Target: the glutathione S-transferase C-terminal domain-containing protein from Poaceae.

Target sequence: MEAKLSFSQDNPPISIISAAKVAGVSLSIDPTLAVGSAPVLCFSSGESLCGVNPILHYIAHTASFSSFCGQDTIEFGHVVEWLEYAPTFLSGSEFEVACSFIDGYLTSRTFLVGHGLTIADIAVWSNLAGIGQRWESVRKSKKYQNLVRWFNSIDAGYKEL

Starting minibinder: MKEFSAYSKEERKKKILELYEKLEKSPDDREKALEIIDESVPYMSSYSILRAFKSYLRAVKKIRKSKSDKEAKEIGLKYLKRLLENL

The predicted pose of the binder on its target:
Amino acid sequence: MEAKLSFSQDNPPISIISAAKVAGVSLSIDPTLAVGSAPVLCFSSGESLCGVNPILHYIAHTASFSSFCGQDTIEFGHVVEWLEYAPTFLSGSEFEVACSFIDGYLTSRTFLVGHGLTIADIAVWSNLAGIGQRWESVRKSKKYQNLVRWFNSIDAGYKEL
Amino acid sequence: MKEFSAYSKEERKKKILELYEKLEKSPDDREKALEIIDESVPYMSSYSILRAFKSYLRAVKKIRKSKSDKEAKEIGLKYLKRLLENL
């Protein structure tokens, strides 16, 4: 029995939808919540989770591969921080400085956390994809080569699903 | 406790010291200071990505608001020294 993901039509939670696809988790989609509502994941038991980040953690915990929320408690903590980083700094006035920081951070890394794909990668990738023209301008510049490499790698892997 | 850095403490210390010396010997140039502190990002010591970013952001803002290239260089050197002290 698949859980039901409810959200407002004007702000679909792309990170949750993408993470579920990566995790092999089936969701039924209900885009009928009022404008401004946080997404809600409802289970057949009547229980629910509210908010993008709690739902991402649930999906990562139920994924068929155990490292999607990090390989240990320390990596889990790093995942938690990246999940806060993306909506806090990538959507505001600090966007380019935030991109520069991630670019430097990725100098010696394939993934944001540890040595494998986590919901941190999905969250940051989907947040950037949702920025629009500002992100396309960054992708075309030569200033952020590690960030663009990482983004293209996540994007290519997702599109093969 | 595991830090977020991909490098050992000794590797980070060595690289940050190299960047400090590189900036110290460079001409007074705001863009060079920004470039060098950006190069330090992979070697930062922190248990928190959010704290590391906020520290980096503050340094970038101070350099951008500096009144001269000499002041920008001094801010960059001070920032790198704090990184060394917090390894």

All structures and binding changes here are computed, not measured in the lab.

## Trial 1: position 56

What does Y56->F, in the binder's third helix, do to binding?

Result: The mutation is predicted to be advantageous, and this design becomes the parent. Losing the hydroxyl removes a hydrogen bond to target S100, but the ring still lies against V97 and F101, and binder M44 now reaches F101 too. This greasy patch appears to suit a nonpolar ring.

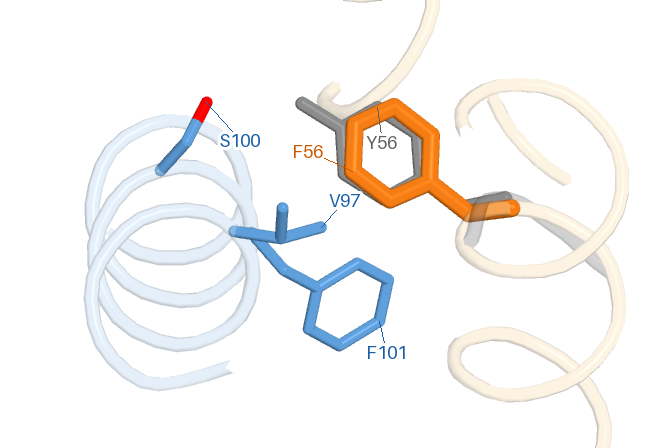
Y56->F near target V97, S100 and F101, with the old side chain gray, the new orange and target residues blue. Throughout, dashed lines are the polar contacts of just the one model drawn; some don't hold up in repeat predictions, and the text doesn't count them.

## Trial 2: positions 38 and 57

How do D38->E in helix 2 and L57->R in helix 3 fare?

Result: The pair is predicted to be tolerated, with no gain, so the parent stays. E38 loses the hydrogen bond to target S100. R57 gives up target V97 and forms a salt bridge with E94, while binder K61 loses its own, suggesting an even exchange.

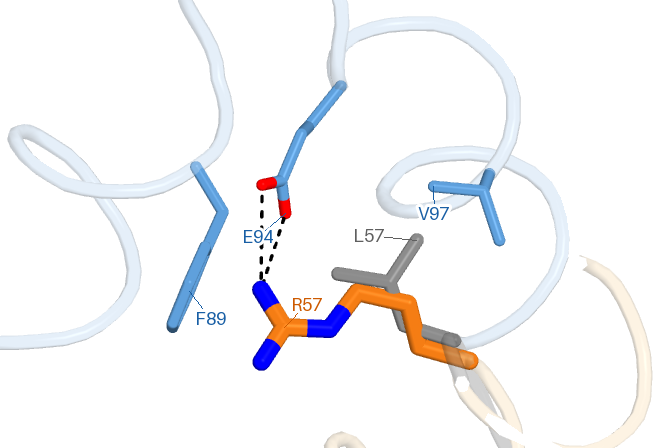
L57->R with target F89, E94 and V97.

## Trial 3: positions 50 and 53

What follows from L50->K and F53->D in helix 3?

Result: The variant is predicted to bind far worse, with no reliable placement on the target. In the parent, L50 rests against target E81, E84 and Y85, and F53 nestles among Y85, F89, V97, A98 and F101. Burying charge there is probably costly, though the mutations' effects cannot be separated.

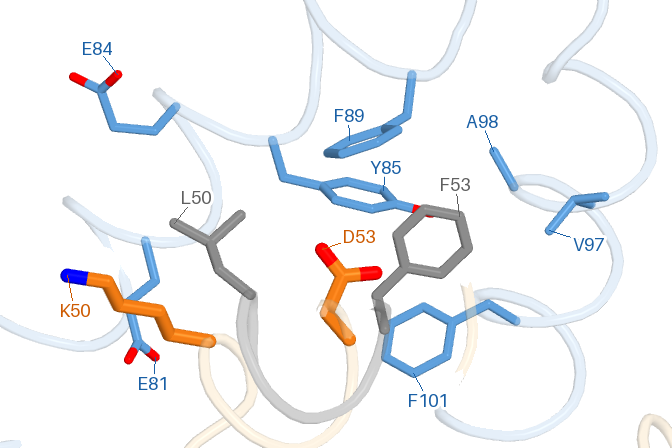
L50->K and F53->D with target E81, Y85, F89 and F101.

## Trial 4: positions 2, 7 and 56

What happens with K2->Y and Y7->K in the N-terminal loop, plus the reversal F56->Y?

Result: The combination is computed to be highly unfavorable, and the binder shifts. Y2 replaces a free lysine and settles on target V97, S100 and F101, while Y56 only grazes V97. K7 loses target S108, and binder V41 leaves F101 and G104. The new ring may compete for the patch that helix 3 normally covers.

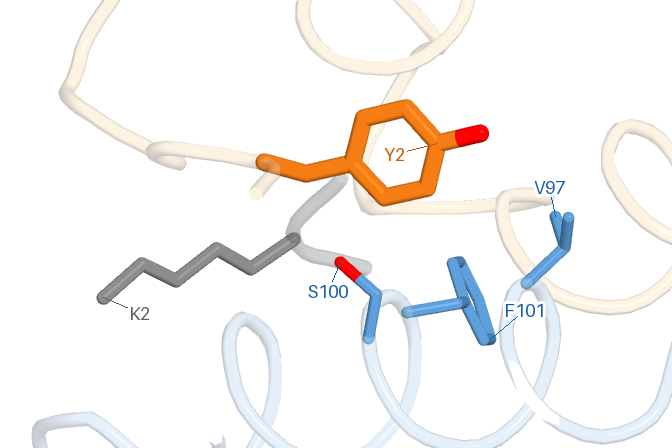
K2->Y with target V97, S100 and F101, the old binder overlaid on the new pose.

## Trial 5: position 54

Does the conservative K54->R in helix 3 matter?

Result: This variant is expected to be a weaker binder. Both side chains are positive and both lean on target F89, so the contacts do not explain the loss.

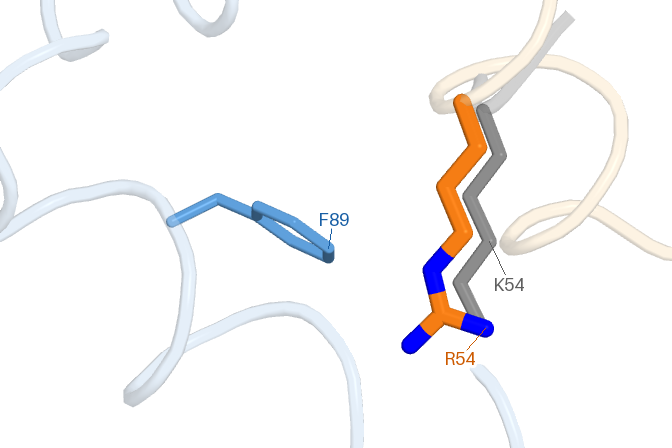
K54->R beside target F89.

## Trial 6: position 4

What is the effect of F4->W in the N-terminal loop?

Result: It is predicted to be very damaging. W4 keeps target Y105 and adds H78 and G114, but loses the backbone hydrogen bond to R109. Binder L50, F53 and K54 lose E84, Y85 and F89, respectively. In this parent, the larger ring seems to be accommodated at the expense of helix 3.

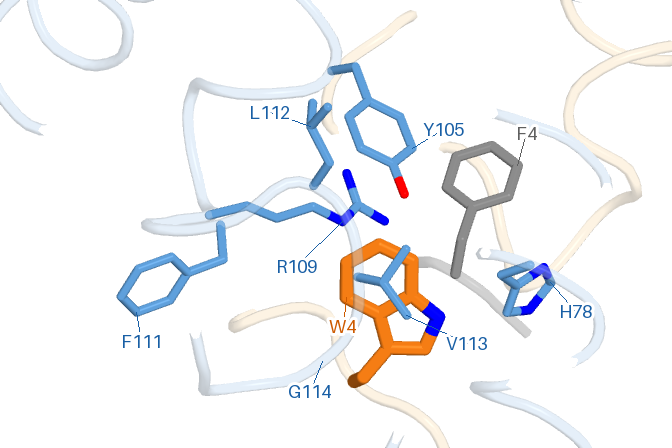
F4->W with target H78, Y105, R109 and G114, the old binder overlaid on the new pose.

## Trial 7: positions 41, 57 and 64

How does V41->K in helix 2 fare alongside L57->K and R64->M in helix 3?

Result: The design is predicted to bind much worse, and its docking is uncertain. V41 had sat against target F101 and G104, L57 against E94 and V97, and R64 at the fringe of V97. Since a positive residue at 57 passed in trial 2, a long, charged lysine in valine's nonpolar site is the likelier cause, though untested alone.

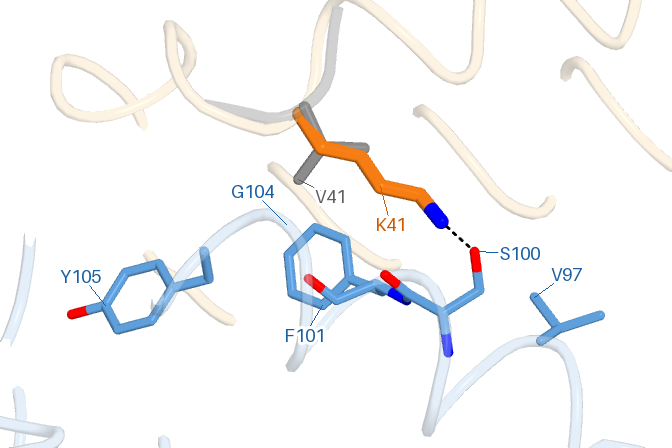
V41->K with target F101, G104 and Y105.

## Trial 8: position 53

What does F53->L in helix 3 do by itself?

Result: It is computed to be strongly unfavorable, leaving no trustworthy model of the complex. Leucine is hydrophobic but smaller, and probably cannot fill the space between target Y85, F89, V97, A98 and F101 as the ring does. Hydrophobicity alone seems insufficient here.

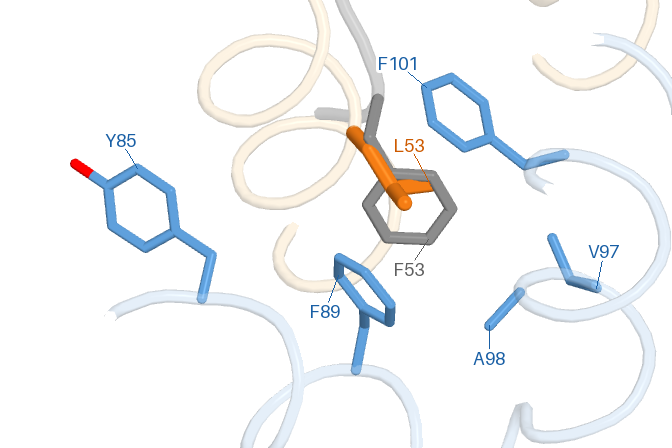
F53->L among target Y85, F89, V97, A98 and F101.

## Trial 9: positions 5, 6 and 48

What comes of the loop mutations S5->W, A6->L and S48->R?

Result: A much weaker binder is expected, with no clear binding position. S5 and A6 had only brushed the target loop around R109, and S48 had hydrogen-bonded to target E81. Every replacement is bulkier, so crowding is plausible, but its source is unresolved.

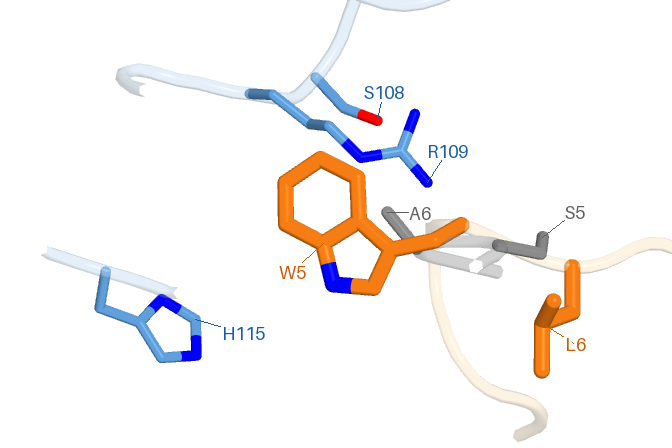
S5->W and A6->L with target S108, R109 and H115.

## Trial 10: positions 4, 38 and 64

How does the binder respond to F4->M, D38->E and R64->H?

Result: The set is predicted to be severely damaging. M4 loses target Y105 and the backbone bond to R109, merely skimming the nearby loop. E38 again loses the S100 hydrogen bond, and H64 drops a marginal contact with V97. D38->E was part of a tolerated pair, so suspicion falls mainly on the missing ring at 4.

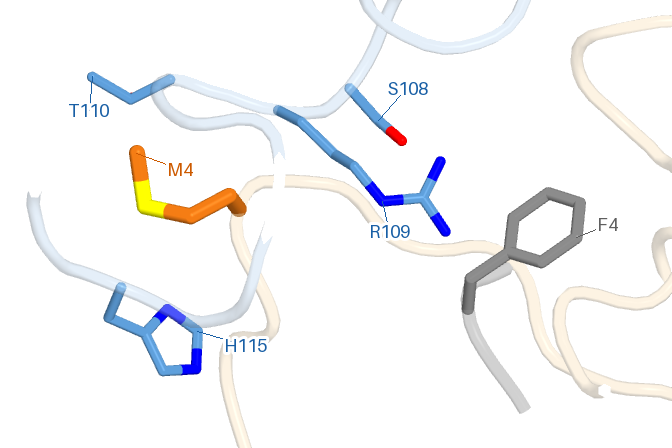
F4->M with target S108, R109, T110 and H115, the old binder overlaid on the new pose.

## Trial 11: positions 49 and 50

What about I49->R and L50->V, early in helix 3?

Result: The pair is computed to be very unfavorable, and the binder cannot be placed reliably. I49 had fitted against target H78, E81 and W82, with a backbone hydrogen bond to E81. Arginine may be too long and polar there, and valine may fall short of L50's partners, including Y85.

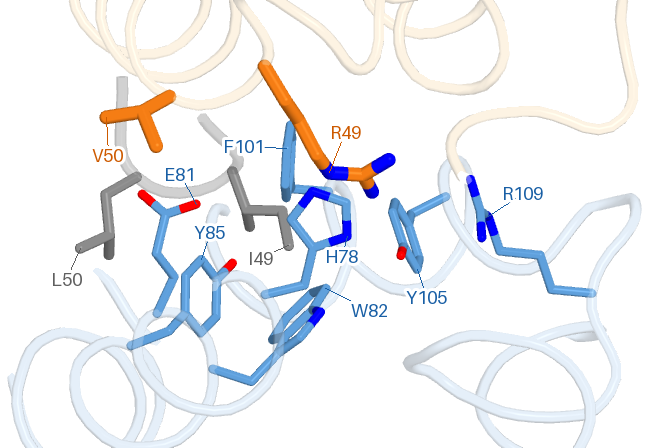
I49->R and L50->V with target H78, E81, W82 and Y85, the variant overlaid on the earlier pose.

## Trial 12: positions 2 and 52

How do K2->E in the N-terminal loop and A52->Y in helix 3 perform?

Result: Together they are predicted to bind far worse. Residue 2 makes no lasting contact either way, and Y52 meets target F101 as alanine did. However, binder V60 leaves V97, and F4 gains E75, H78 and G114. Tyrosine may wedge the helix outward, or the acidic target may repel E2.

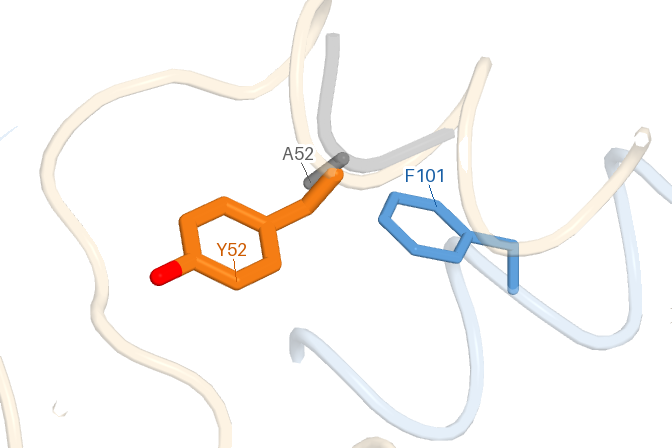
A52->Y against target F101.

## Trial 13: positions 47 and 54

What does the loop mutation Y47->L do together with K54->R?

Result: The outcome is computed to be unfavorable. Either residue at 47 only skirts target H78 and E81. R54 has little hold on target F89, which binder L50 now touches. K54->R alone gave a similar loss and may account for this one.

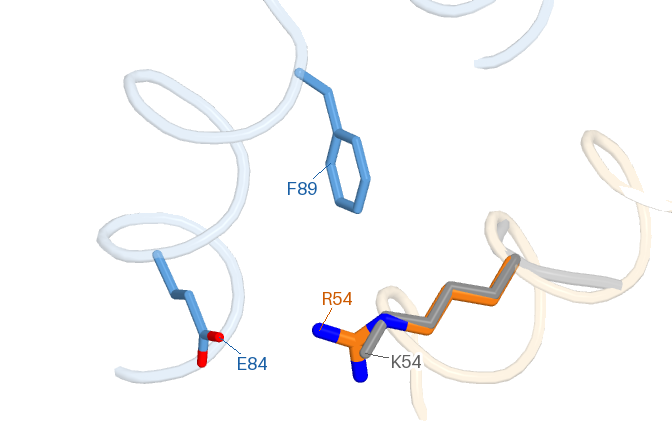
K54->R with target E84 and F89.

## Trial 14: positions 7, 56 and 64

What results from Y7->S, F56->I and R64->K?

Result: The variant is expected to be a far weaker binder, with no dependable pose. Y7 had rested on target S108 and F56 on V97 and F101, while R64 was peripheral. Removing these rings probably costs contact surface, although neither change is isolated.

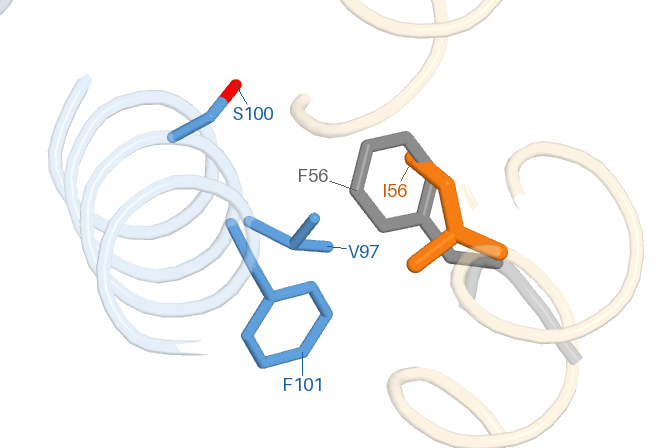
F56->I with target V97, S100 and F101.

## Trial 15: positions 2 and 38

How does K2->R fare with the charge reversal D38->K?

Result: The design is predicted to bind better and becomes the parent. Unlike the free lysine, R2 forms a salt bridge with target D72 and touches I74. K38 trades the S100 hydrogen bond for packing there, a salt bridge with D103 and a hydrogen bond to the K143 backbone. Both pair with target acids, so either may contribute.

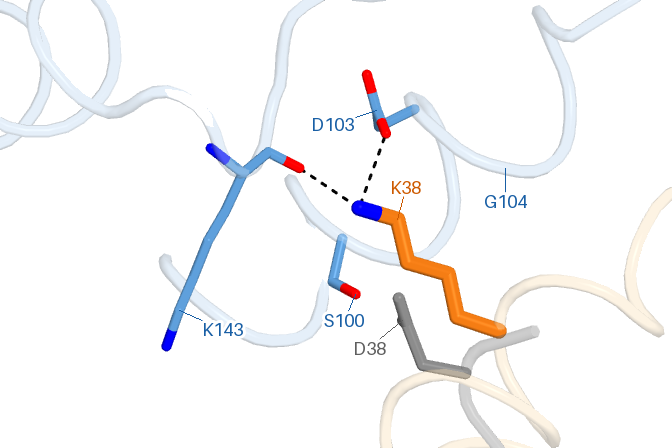
D38->K with target S100, D103, G104 and K143.

## Trial 16: position 46

What does S46->R, in the loop before helix 3, change?

Result: It is predicted to be tolerated but neutral, and is not kept. Neither side chain engages the target, so the added charge apparently has no partner.

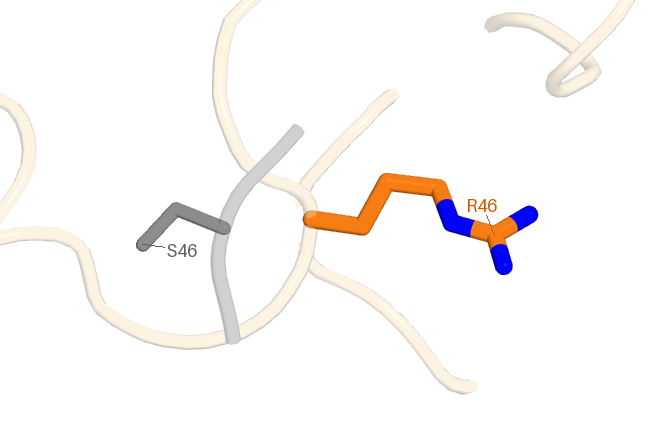
S46->R, with no target residue close enough to draw.

## Trial 17: positions 4, 55 and 57

What happens when F4->W is combined with S55->I and L57->A in helix 3?

Result: The combination is predicted to be advantageous and is kept. W4 adds target H78 while retaining Y105 and, unlike in trial 6, the backbone bond to R109. I55, like serine, makes no steady contact. A57 releases target E94 but keeps V97, and binder F56 gains S100. The accompanying mutations, or those inherited from trial 15, may let tryptophan fit.

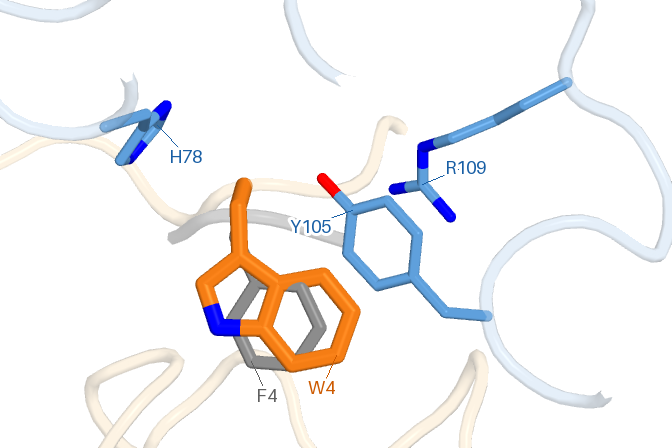
F4->W with target H78, Y105 and R109.

## What the target wants

The best design carries K2->R, F4->W, D38->K, S55->I, Y56->F and L57->A, and is predicted to bind far better than the starting one.

Final sequence: MREWSAYSKEERKKKILELYEKLEKSPDDREKALEIIKESVPYMSSYSILRAFKIFARAVKKIRKSKSDKEAKEIGLKYLKRLLENL

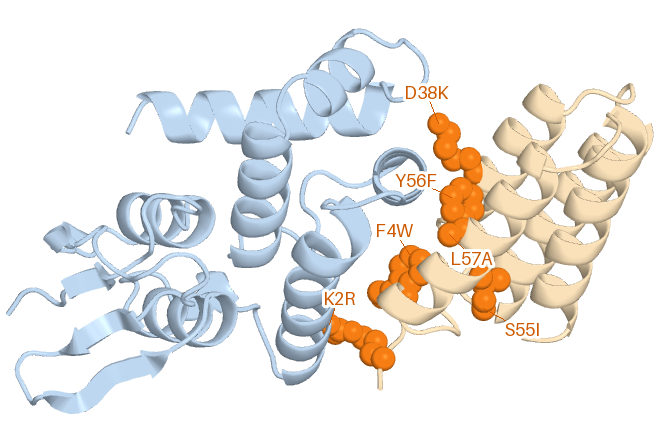
The final complex, with the target pale blue, the binder pale orange and changed side chains as orange spheres.

The predictions favor a hydrophobic center, with binder F53 among target Y85, F89, V97, A98 and F101, and F56 beside it. The evidence is clearest at these positions, where phenylalanine beats leucine and tyrosine, respectively. Combined mutations suggest keeping binder V41, I49 and L50 nonpolar, and S48 and A52 small.

At the rim, they favor positive residues that reach target acids: R2 for D72, K38 for D103 and K61 for E94. Lysine is preferred to arginine at 54. Binder position 4 appears to want an aromatic ring against target Y105 with its backbone bonded to R109, and tryptophan suits it only in some backgrounds. The changes to avoid are burying charge, shrinking the central rings and adding bulk where small residues already meet the target.